The binder covers a largely helical surface of a bacterial putative ABC transporter ATP-binding protein, where patches of leucine, isoleucine and methionine lie among charged side chains and exposed loop backbone. It is a 75-residue minibinder that meets this surface with two helices and the loop between them.

Target sequence: MRSTQNEPIIVVEKATVRFGSNTVLQDVSFQVRKGEILVIVGESGCGKTTLLKVMIGLQKTTSGRVLFGGMDIMAAEERELNDFRQNIGVLFQSSALFSSMTIRENIALPLTEYTNLDAATIDLIVKMKLGMVNLAGYENHNPSELSGGMKKRAGIARAMALDPLVLFFDELSAGLDPITAVELDDLIIKTNEALGTTMVVVSHELQSICKIADRVIMLDKKSKGIIAEGTPEDLREKSTDPRVKSFFLRQAPENSNQDRSYVR

Starting binder: MKKLSEKEKKKKKYKALVKKFSKENIEPIEYQLEQAKESGNYSEEEVKLFKKYVKSQKKNSKFLLKSMEKQIDKL

Folding the sequences together gives this model.
Amino acid sequence: MRSTQNEPIIVVEKATVRFGSNTVLQDVSFQVRKGEILVIVGESGCGKTTLLKVMIGLQKTTSGRVLFGGMDIMAAEERELNDFRQNIGVLFQSSALFSSMTIRENIALPLTEYTNLDAATIDLIVKMKLGMVNLAGYENHNPSELSGGMKKRAGIARAMALDPLVLFFDELSAGLDPITAVELDDLIIKTNEALGTTMVVVSHELQSICKIADRVIMLDKKSKGIIAEGTPEDLREKSTDPRVKSFFLRQAPENSNQDRSYVR
Amino acid sequence: MKKLSEKEKKKKKYKALVKKFSKENIEPIEYQLEQAKESGNYSEEEVKLFKKYVKSQKKNSKFLLKSMEKQIDKL
């Protein structure tokens, strides 16, 4: 695992997001360190997706700042936002590969959008990114020919197409069998270790969180903010908040179903 | 009081940091180039195409560095 550095690449300062009178995020502050895998967790509806959208410039805050390498993306002009977008890679849970395009064409999209590279160069980059996600040879396949796990790997290749500074993944392992989910977690770890790429991941999958995260931030629906921050081990072992403890200490139901017959 | 001097020290520190980040952002791309060369799986023409990509990404990194330095100058 790449060592965490003290210097942040992303700084979120007192971020508040309201939709009319409905506050979704309130006074949220945290940092992402370069080379770190940060995982954001919490209940459905706690604002995880809204926070992710804020961090990638798709959602403006009502107040607060988001600094990317010192640039405030909440206040950025369109030209500055374009520079920012070239330097991040994103895979939303709902971001499907375009079914009318081959795998090659899907992965090439960021390169054609943001560079003036010729087709031969773009084709080479696509070949290399497919190799990195263990999909060598699938360039000319359609998305319908791929399993769910293979579609996720192709989406990761697309997110990595421009070698971005930060990768953002939303619910990467959702809907996958346990073996395929572990293989994706291994890919995330290997990519981070080999390239040092900073990653922000939204997840509900406890096994994945504990395996991949350098640090976890937990959001809470009622407080609309962060209720815990630390390593998975620290949150599991040292947290006094019952919401945090119950999330990290879940057990298989089979043990909890044994009645202890003790007459008192 | 010399608050301006300490403010100038902070600006110098942050500028050095963003230059470090800019260099470190290219290192993974240069690593990929070296892996391509060492693997033997890529022709000399393909390596040349990848070098063209490396140049493109270095140019992008310089533009980002300039944007970050402008923000630091406003502190």

All structures and binding effects here are computed rather than measured. Each round mutates the running best, initially the starting binder, and mutations always refer to binder positions.

Round 1 combines Y53I and M68Q in the second helix. Tyr53 rests against target Leu117, Ile125 and Asp163, hydrogen bonding to Asp163 and the Ala161 backbone, while Met68 touches target Gly69. In the prediction, the change seems to hurt badly. No reliable bound arrangement emerges. Losing tyrosine's ring and hydroxyl is a plausible cause, though M68Q may contribute.

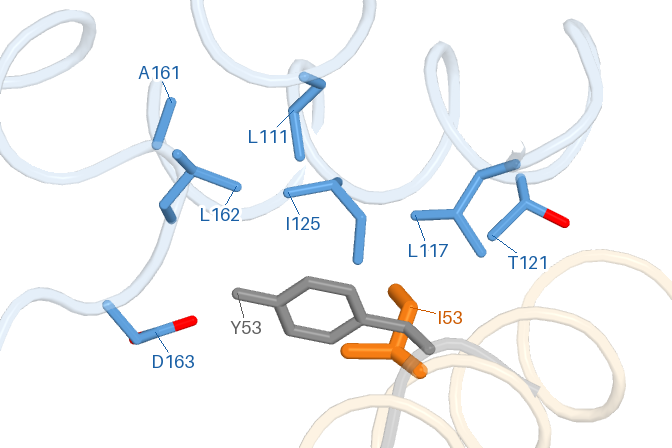
Y53I, overlaid on the earlier pose near target Ile125, Ala161 and Asp163, with the old side chain gray, the new one orange and target residues blue. Here and below, any dashes link polar atoms that lie close in one sampled model; a bond that most other predictions lack is treated as absent in the text.

Round 2 tests K52Y, replacing a second-helix lysine that forms a salt bridge with target Asp118. Entry for K52Y against the target: a predicted regression from the running best. The binder's placement becomes uncertain, perhaps because a bulky, rigid ring fits this spot poorly.

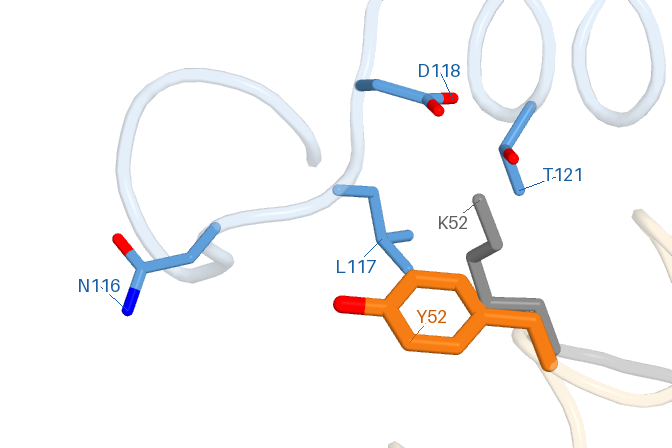
K52Y beside target Leu117, Asp118 and Thr121.

Round 3 pairs Q32Y and A36I in the first helix. Gln32 grazes target Met128, Met132 and Leu195, and Ala36 has no lasting contact. Introducing both sharply lowers predicted affinity. The complex is too uncertain to read, but either larger side chain could cause crowding.

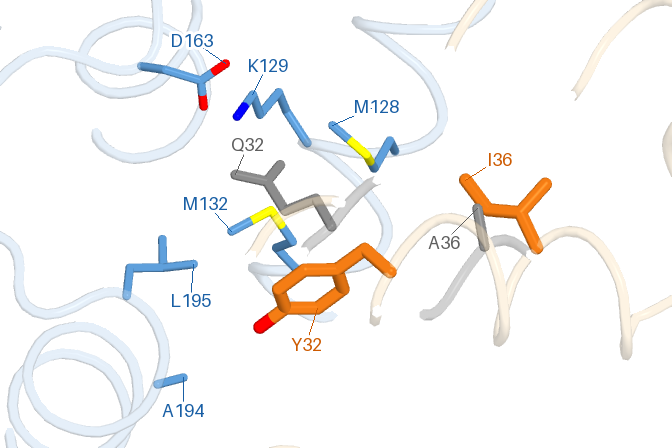
Q32Y and A36I with target Met128, Met132 and Leu195.

Round 4 brings L49S and K52H to the second helix. Leu49 lies against target Ala120 and Thr121, and Lys52 pairs with target Asp118. For this variant, the interface is predicted to bind far worse, with no dependable pose. Small, polar serine probably gives up leucine's hydrophobic packing, although histidine's share is unknown.

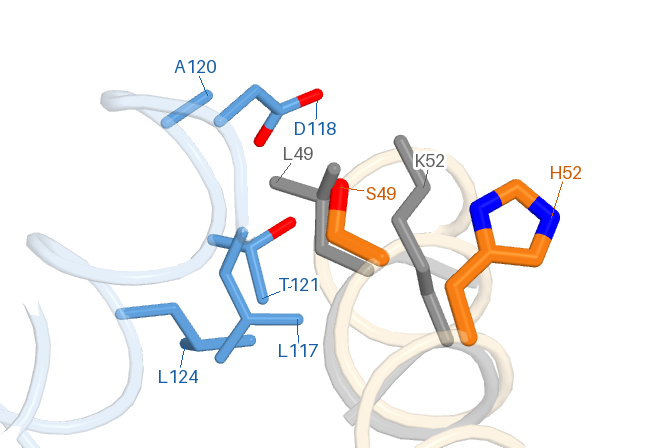
L49S and K52H near target Asp118, Ala120 and Thr121.

Round 5 makes F21I in the first helix, where Phe21 leans on target Lys34. The binder bearing F21I is predicted to engage the target more tightly than the running best does, so the mutation is kept. Ile21 meets target Gly69, while binder Glu24 takes up the Lys34 contact. Binder Asn25 gains a hydrogen bond to target Asn87, and binder Ser67 reaches target Asp83. The smaller hydrophobic side chain may let both helices settle closer.

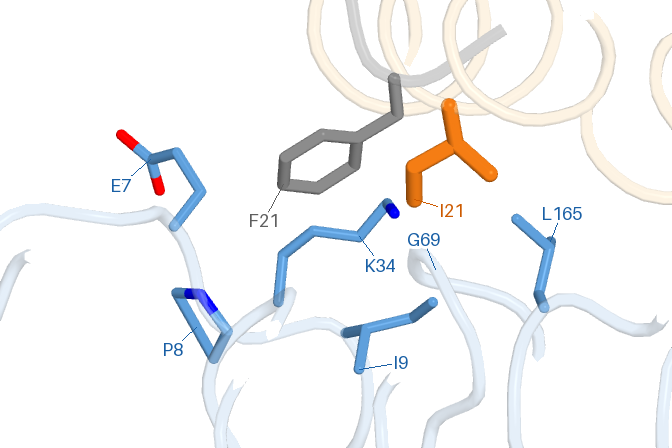
F21I among target Ile9, Lys34, Gly69 and Leu165.

Round 6 tries Y31W, at a first-helix tyrosine that brushes target Ala194 and Leu195. The predicted affinity conferred by Y31W roughly equals that of the running best, which stays. Trp31 sits against target Leu195 and binder Lys20 pairs with target Glu7, apparently to little benefit.

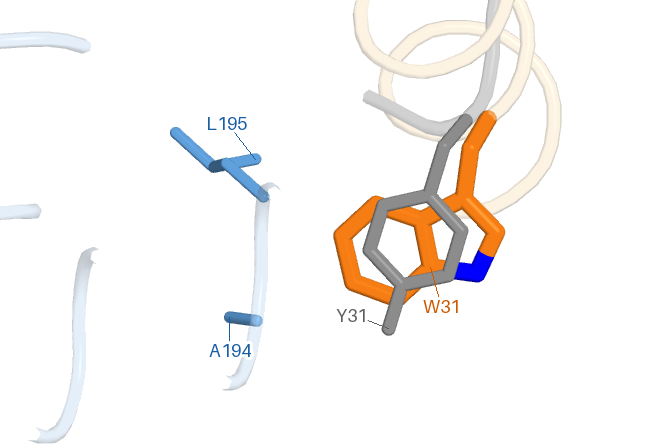
Y31W beside target Ala194 and Leu195.

Round 7 tests N25F in the first helix. Asn25 hydrogen bonds to target Asn87 and touches target Leu165. The change seems to hurt modelled binding. Phe25 retains the Leu165 contact but cannot make the hydrogen bond, suggesting that this partly polar site prefers a polar side chain.

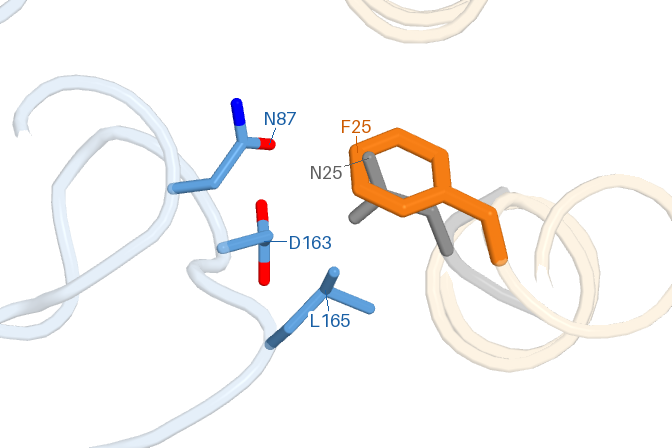
N25F near target Asn87, Asp163 and Leu165.

Round 8 combines L17K, I21V and I29A along the first helix. Leu17 contacts target Glu7 and Gly69, Ile21 also meets Gly69, and Ile29 lies against target Asp163. Entry for the triple mutation: a large predicted regression from the running best. The binder cannot be placed reliably. Thinning this hydrophobic face is a likely cause, but no single mutation can be blamed.

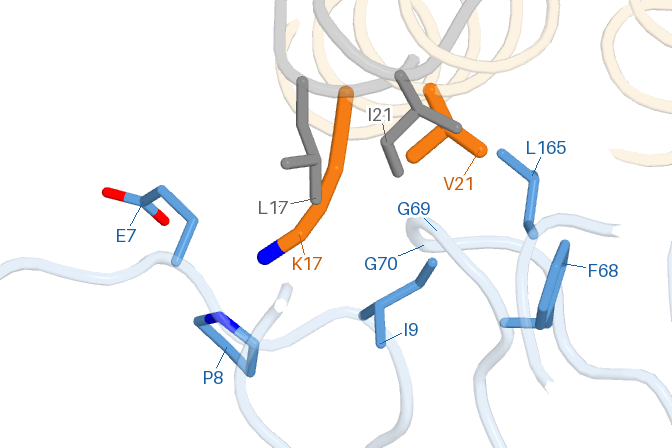
L17K and I21V near target Glu7, Ile9 and Gly69.

Round 9 applies K52V to the lysine paired with target Asp118. Introducing K52V keeps predicted affinity about level, and the running best stands. Val52 only skims target Leu117 and Thr121, while binder Phe50 gains contact with target Leu124. The salt bridge thus looks dispensable, which points to shape as tyrosine's earlier problem.

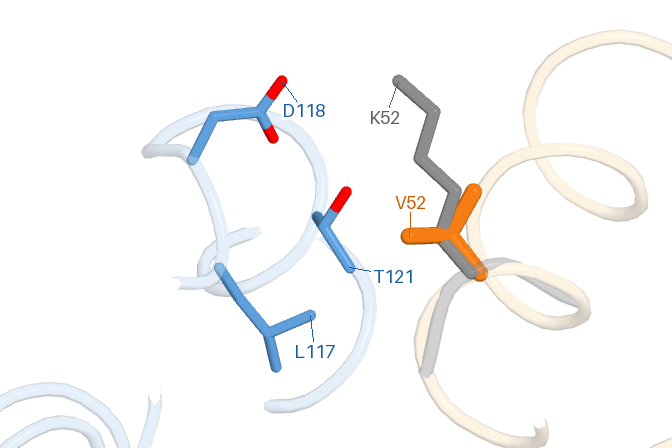
K52V beside target Leu117, Asp118 and Thr121.

Round 10 joins K10R and Q71S. In the first helix, Lys10 sits near the similarly charged target Arg65. In the second, Gln71 touches target Met71 and Glu80, hydrogen bonding to Glu80 and the Asp72 backbone. For this variant, the interface is predicted to bind better, and both mutations carry forward. Arg10 remains near Arg65 but forms a salt bridge with target Glu13, and Ser71 keeps the Met71 and Asp72 contacts. Binder Tyr14, Tyr31 and Ile72 now meet target Leu67, Leu195 and Gly70, respectively, while binder Glu24 loses its packing and Asn25 its hydrogen bond. Either the new charge pair or a closer fit around serine could explain the gain.

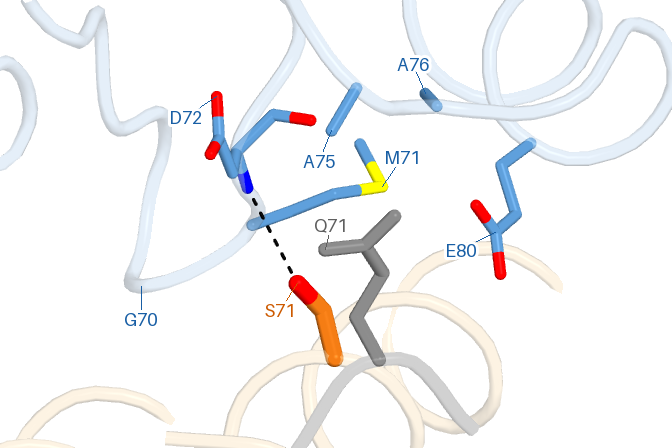
Q71S near target Met71, Asp72 and Glu80.

Round 11 makes E46K in the second helix, where Glu46 rests on target Leu124 and forms a salt bridge with target Lys127. The binder bearing E46K is predicted to engage the target far less tightly than the running best does. No trustworthy pose remains, and repulsion between the lysines is the likely reason.

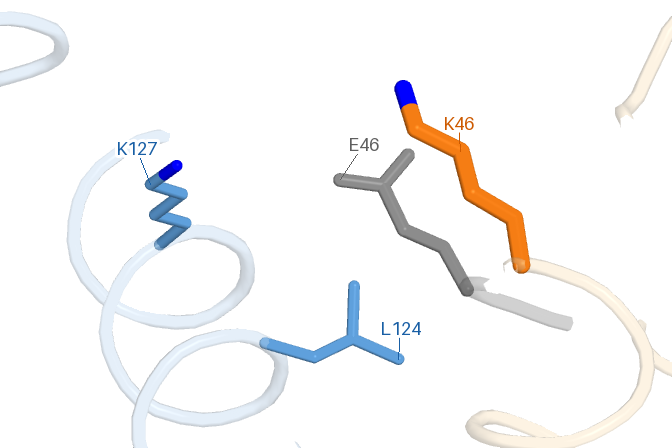
E46K beside target Leu124 and Lys127.

Round 12 combines V18A, N25H and Y31W in the first helix. Val18 grazes target Gly69, Asn25 touches target Leu165, and Tyr31 lies on target Leu195. The predicted affinity conferred by these mutations exceeds that of the running best, and all are kept. Ala18 remains marginal. His25 holds Leu165 and hydrogen bonds to the target's Asp163 backbone, while Trp31 covers target Ala194 and Leu195. Binder Glu24 regains target Lys34, and binder Met68 trades target Phe68 for Met71. Histidine offers a ring with the polarity phenylalanine lacks, an appealing explanation since Y31W alone did little earlier, but its effect is not isolated.

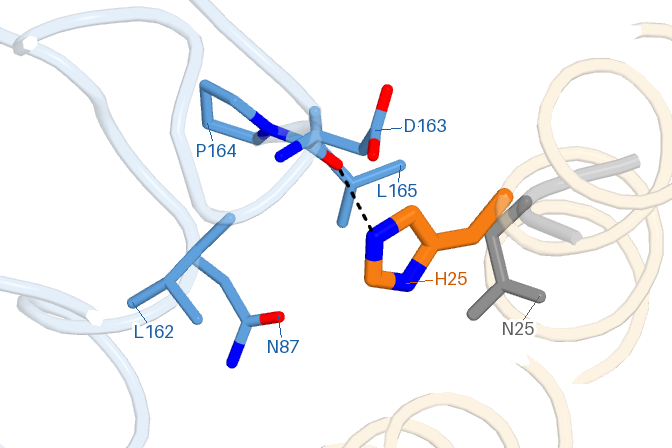
N25H near target Asn87, Asp163 and Leu165.

Round 13 tests Q57R, at a second-helix glutamine that hydrogen bonds to the target's Leu162 backbone. The change seems to do next to nothing for predicted binding and is not kept. Arg57 lies against Leu162 and binder Tyr53 reaches target Leu111, so packing may offset the lost bond.

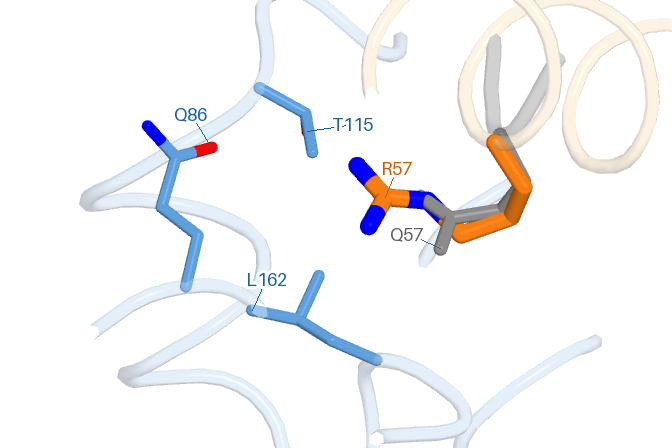
Q57R among target Gln86, Thr115 and Leu162.

Round 14 tries I29L in the first helix, where Ile29 contacts target Asp163. Entry for I29L: essentially no predicted change from the running best, which stays. Leu29 preserves the contact, as might be expected of an isomer. Gains at binder Tyr53 and Lys74 appear to balance losses at binder Pro28, Trp31 and Gln32.

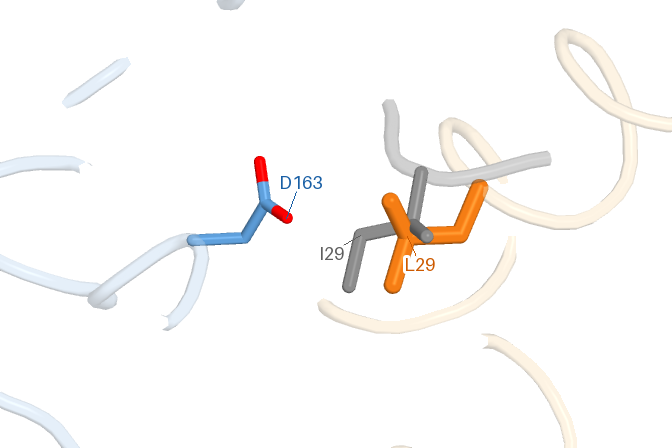
I29L beside target Asp163.

Round 15 applies E46D to the glutamate that meets target Leu124 and Lys127. Introducing E46D leaves predicted affinity about the same, and Glu46 stays. The shorter Asp46 still touches Leu124 but loses the salt bridge, suggesting that avoiding positive charge matters more here than the pairing itself.

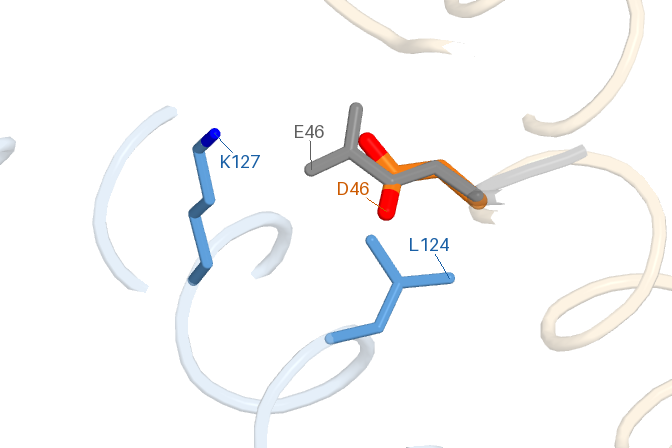
E46D beside target Leu124 and Lys127.

Round 16 combines N41Y, E46D and S67A. Asn41, in the loop, has no persistent contact, and Glu46 meets target Leu124 and Lys127. Ser67, in the second helix, touches target Glu80 and Asp83 and hydrogen bonds to the latter. For this variant, the interface is predicted to bind much as before, so nothing carries forward. Tyr41 brushes Lys127, while Asp46 and Ala67 keep their packing without the polar bonds. Those bonds seem to add little, unless the mutations offset one another.

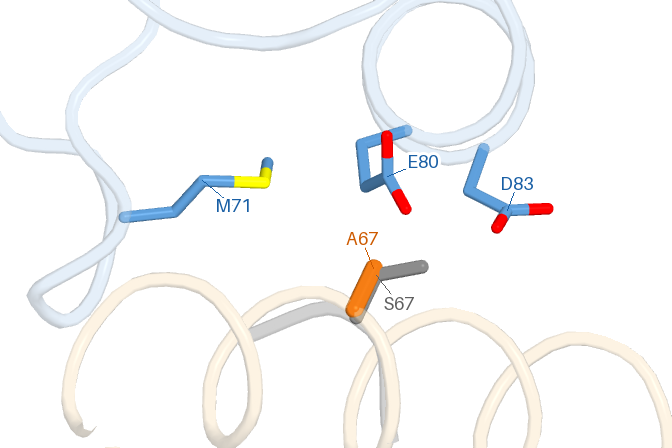
S67A near target Met71, Glu80 and Asp83.

Round 17 groups K20H in the first helix with S71N and I72S in the second. Lys20 grazes target Glu7, Ser71 touches target Met71 and hydrogen bonds to the Asp72 backbone, and Ile72 covers target Gly70. The binder bearing these mutations is predicted to engage the target less tightly than the running best does. His20 gains packing and a hydrogen bond with target Thr4, but Asn71 loses the backbone bond and Ser72 scarcely reaches Gly70. These losses may outweigh the gains, which include new contacts at binder Leu17 and Met68.

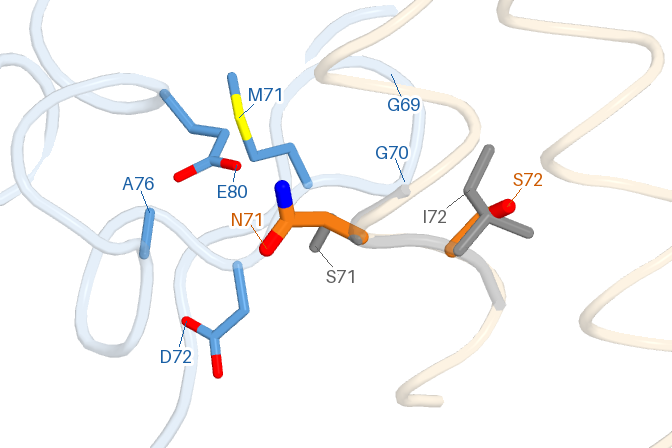
S71N and I72S near target Gly70, Met71 and Asp72.

The overall best is the round 12 design, carrying K10R, V18A, F21I, N25H, Y31W and Q71S. It is predicted to bind far better than the starting binder, with a confidently modelled interface.

Final binder: MKKLSEKEKRKKKYKALAKKISKEHIEPIEWQLEQAKESGNYSEEEVKLFKKYVKSQKKNSKFLLKSMEKSIDKL

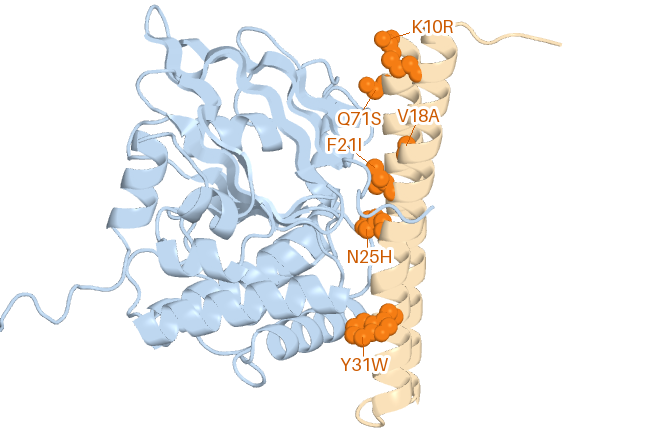
The whole final complex, with the target pale blue, the binder pale orange and side chains that differ from the start as orange spheres.

Along the binder's first helix, the predictions favor a hydrophobic face of Leu17, Ile21 and isoleucine or leucine at 29. Isoleucine in place of phenylalanine at 21 is the only isolated gain, and it ends up against target Ile9 and Leu165. Position 25 appears to suit a side chain that both packs and hydrogen bonds, and position 31 accepts tyrosine or tryptophan beside target Leu195.

Along the second helix, they favor an acidic residue at 46 near target Lys127. Evidence from combined mutations also supports keeping Leu49 and Tyr53 against the target helix spanning Ala120 to Ile125, keeping Ile72 over target Gly70, and pairing a small, polar Ser71 with the first helix's Arg10. The polar bonds at binder positions 52, 57 and 67 look replaceable. The predictions argue against lysine at 46, tyrosine at 52, phenylalanine at 25, enlarging 32 and 36 together, and trading the hydrophobic contacts of either helix for small or polar side chains.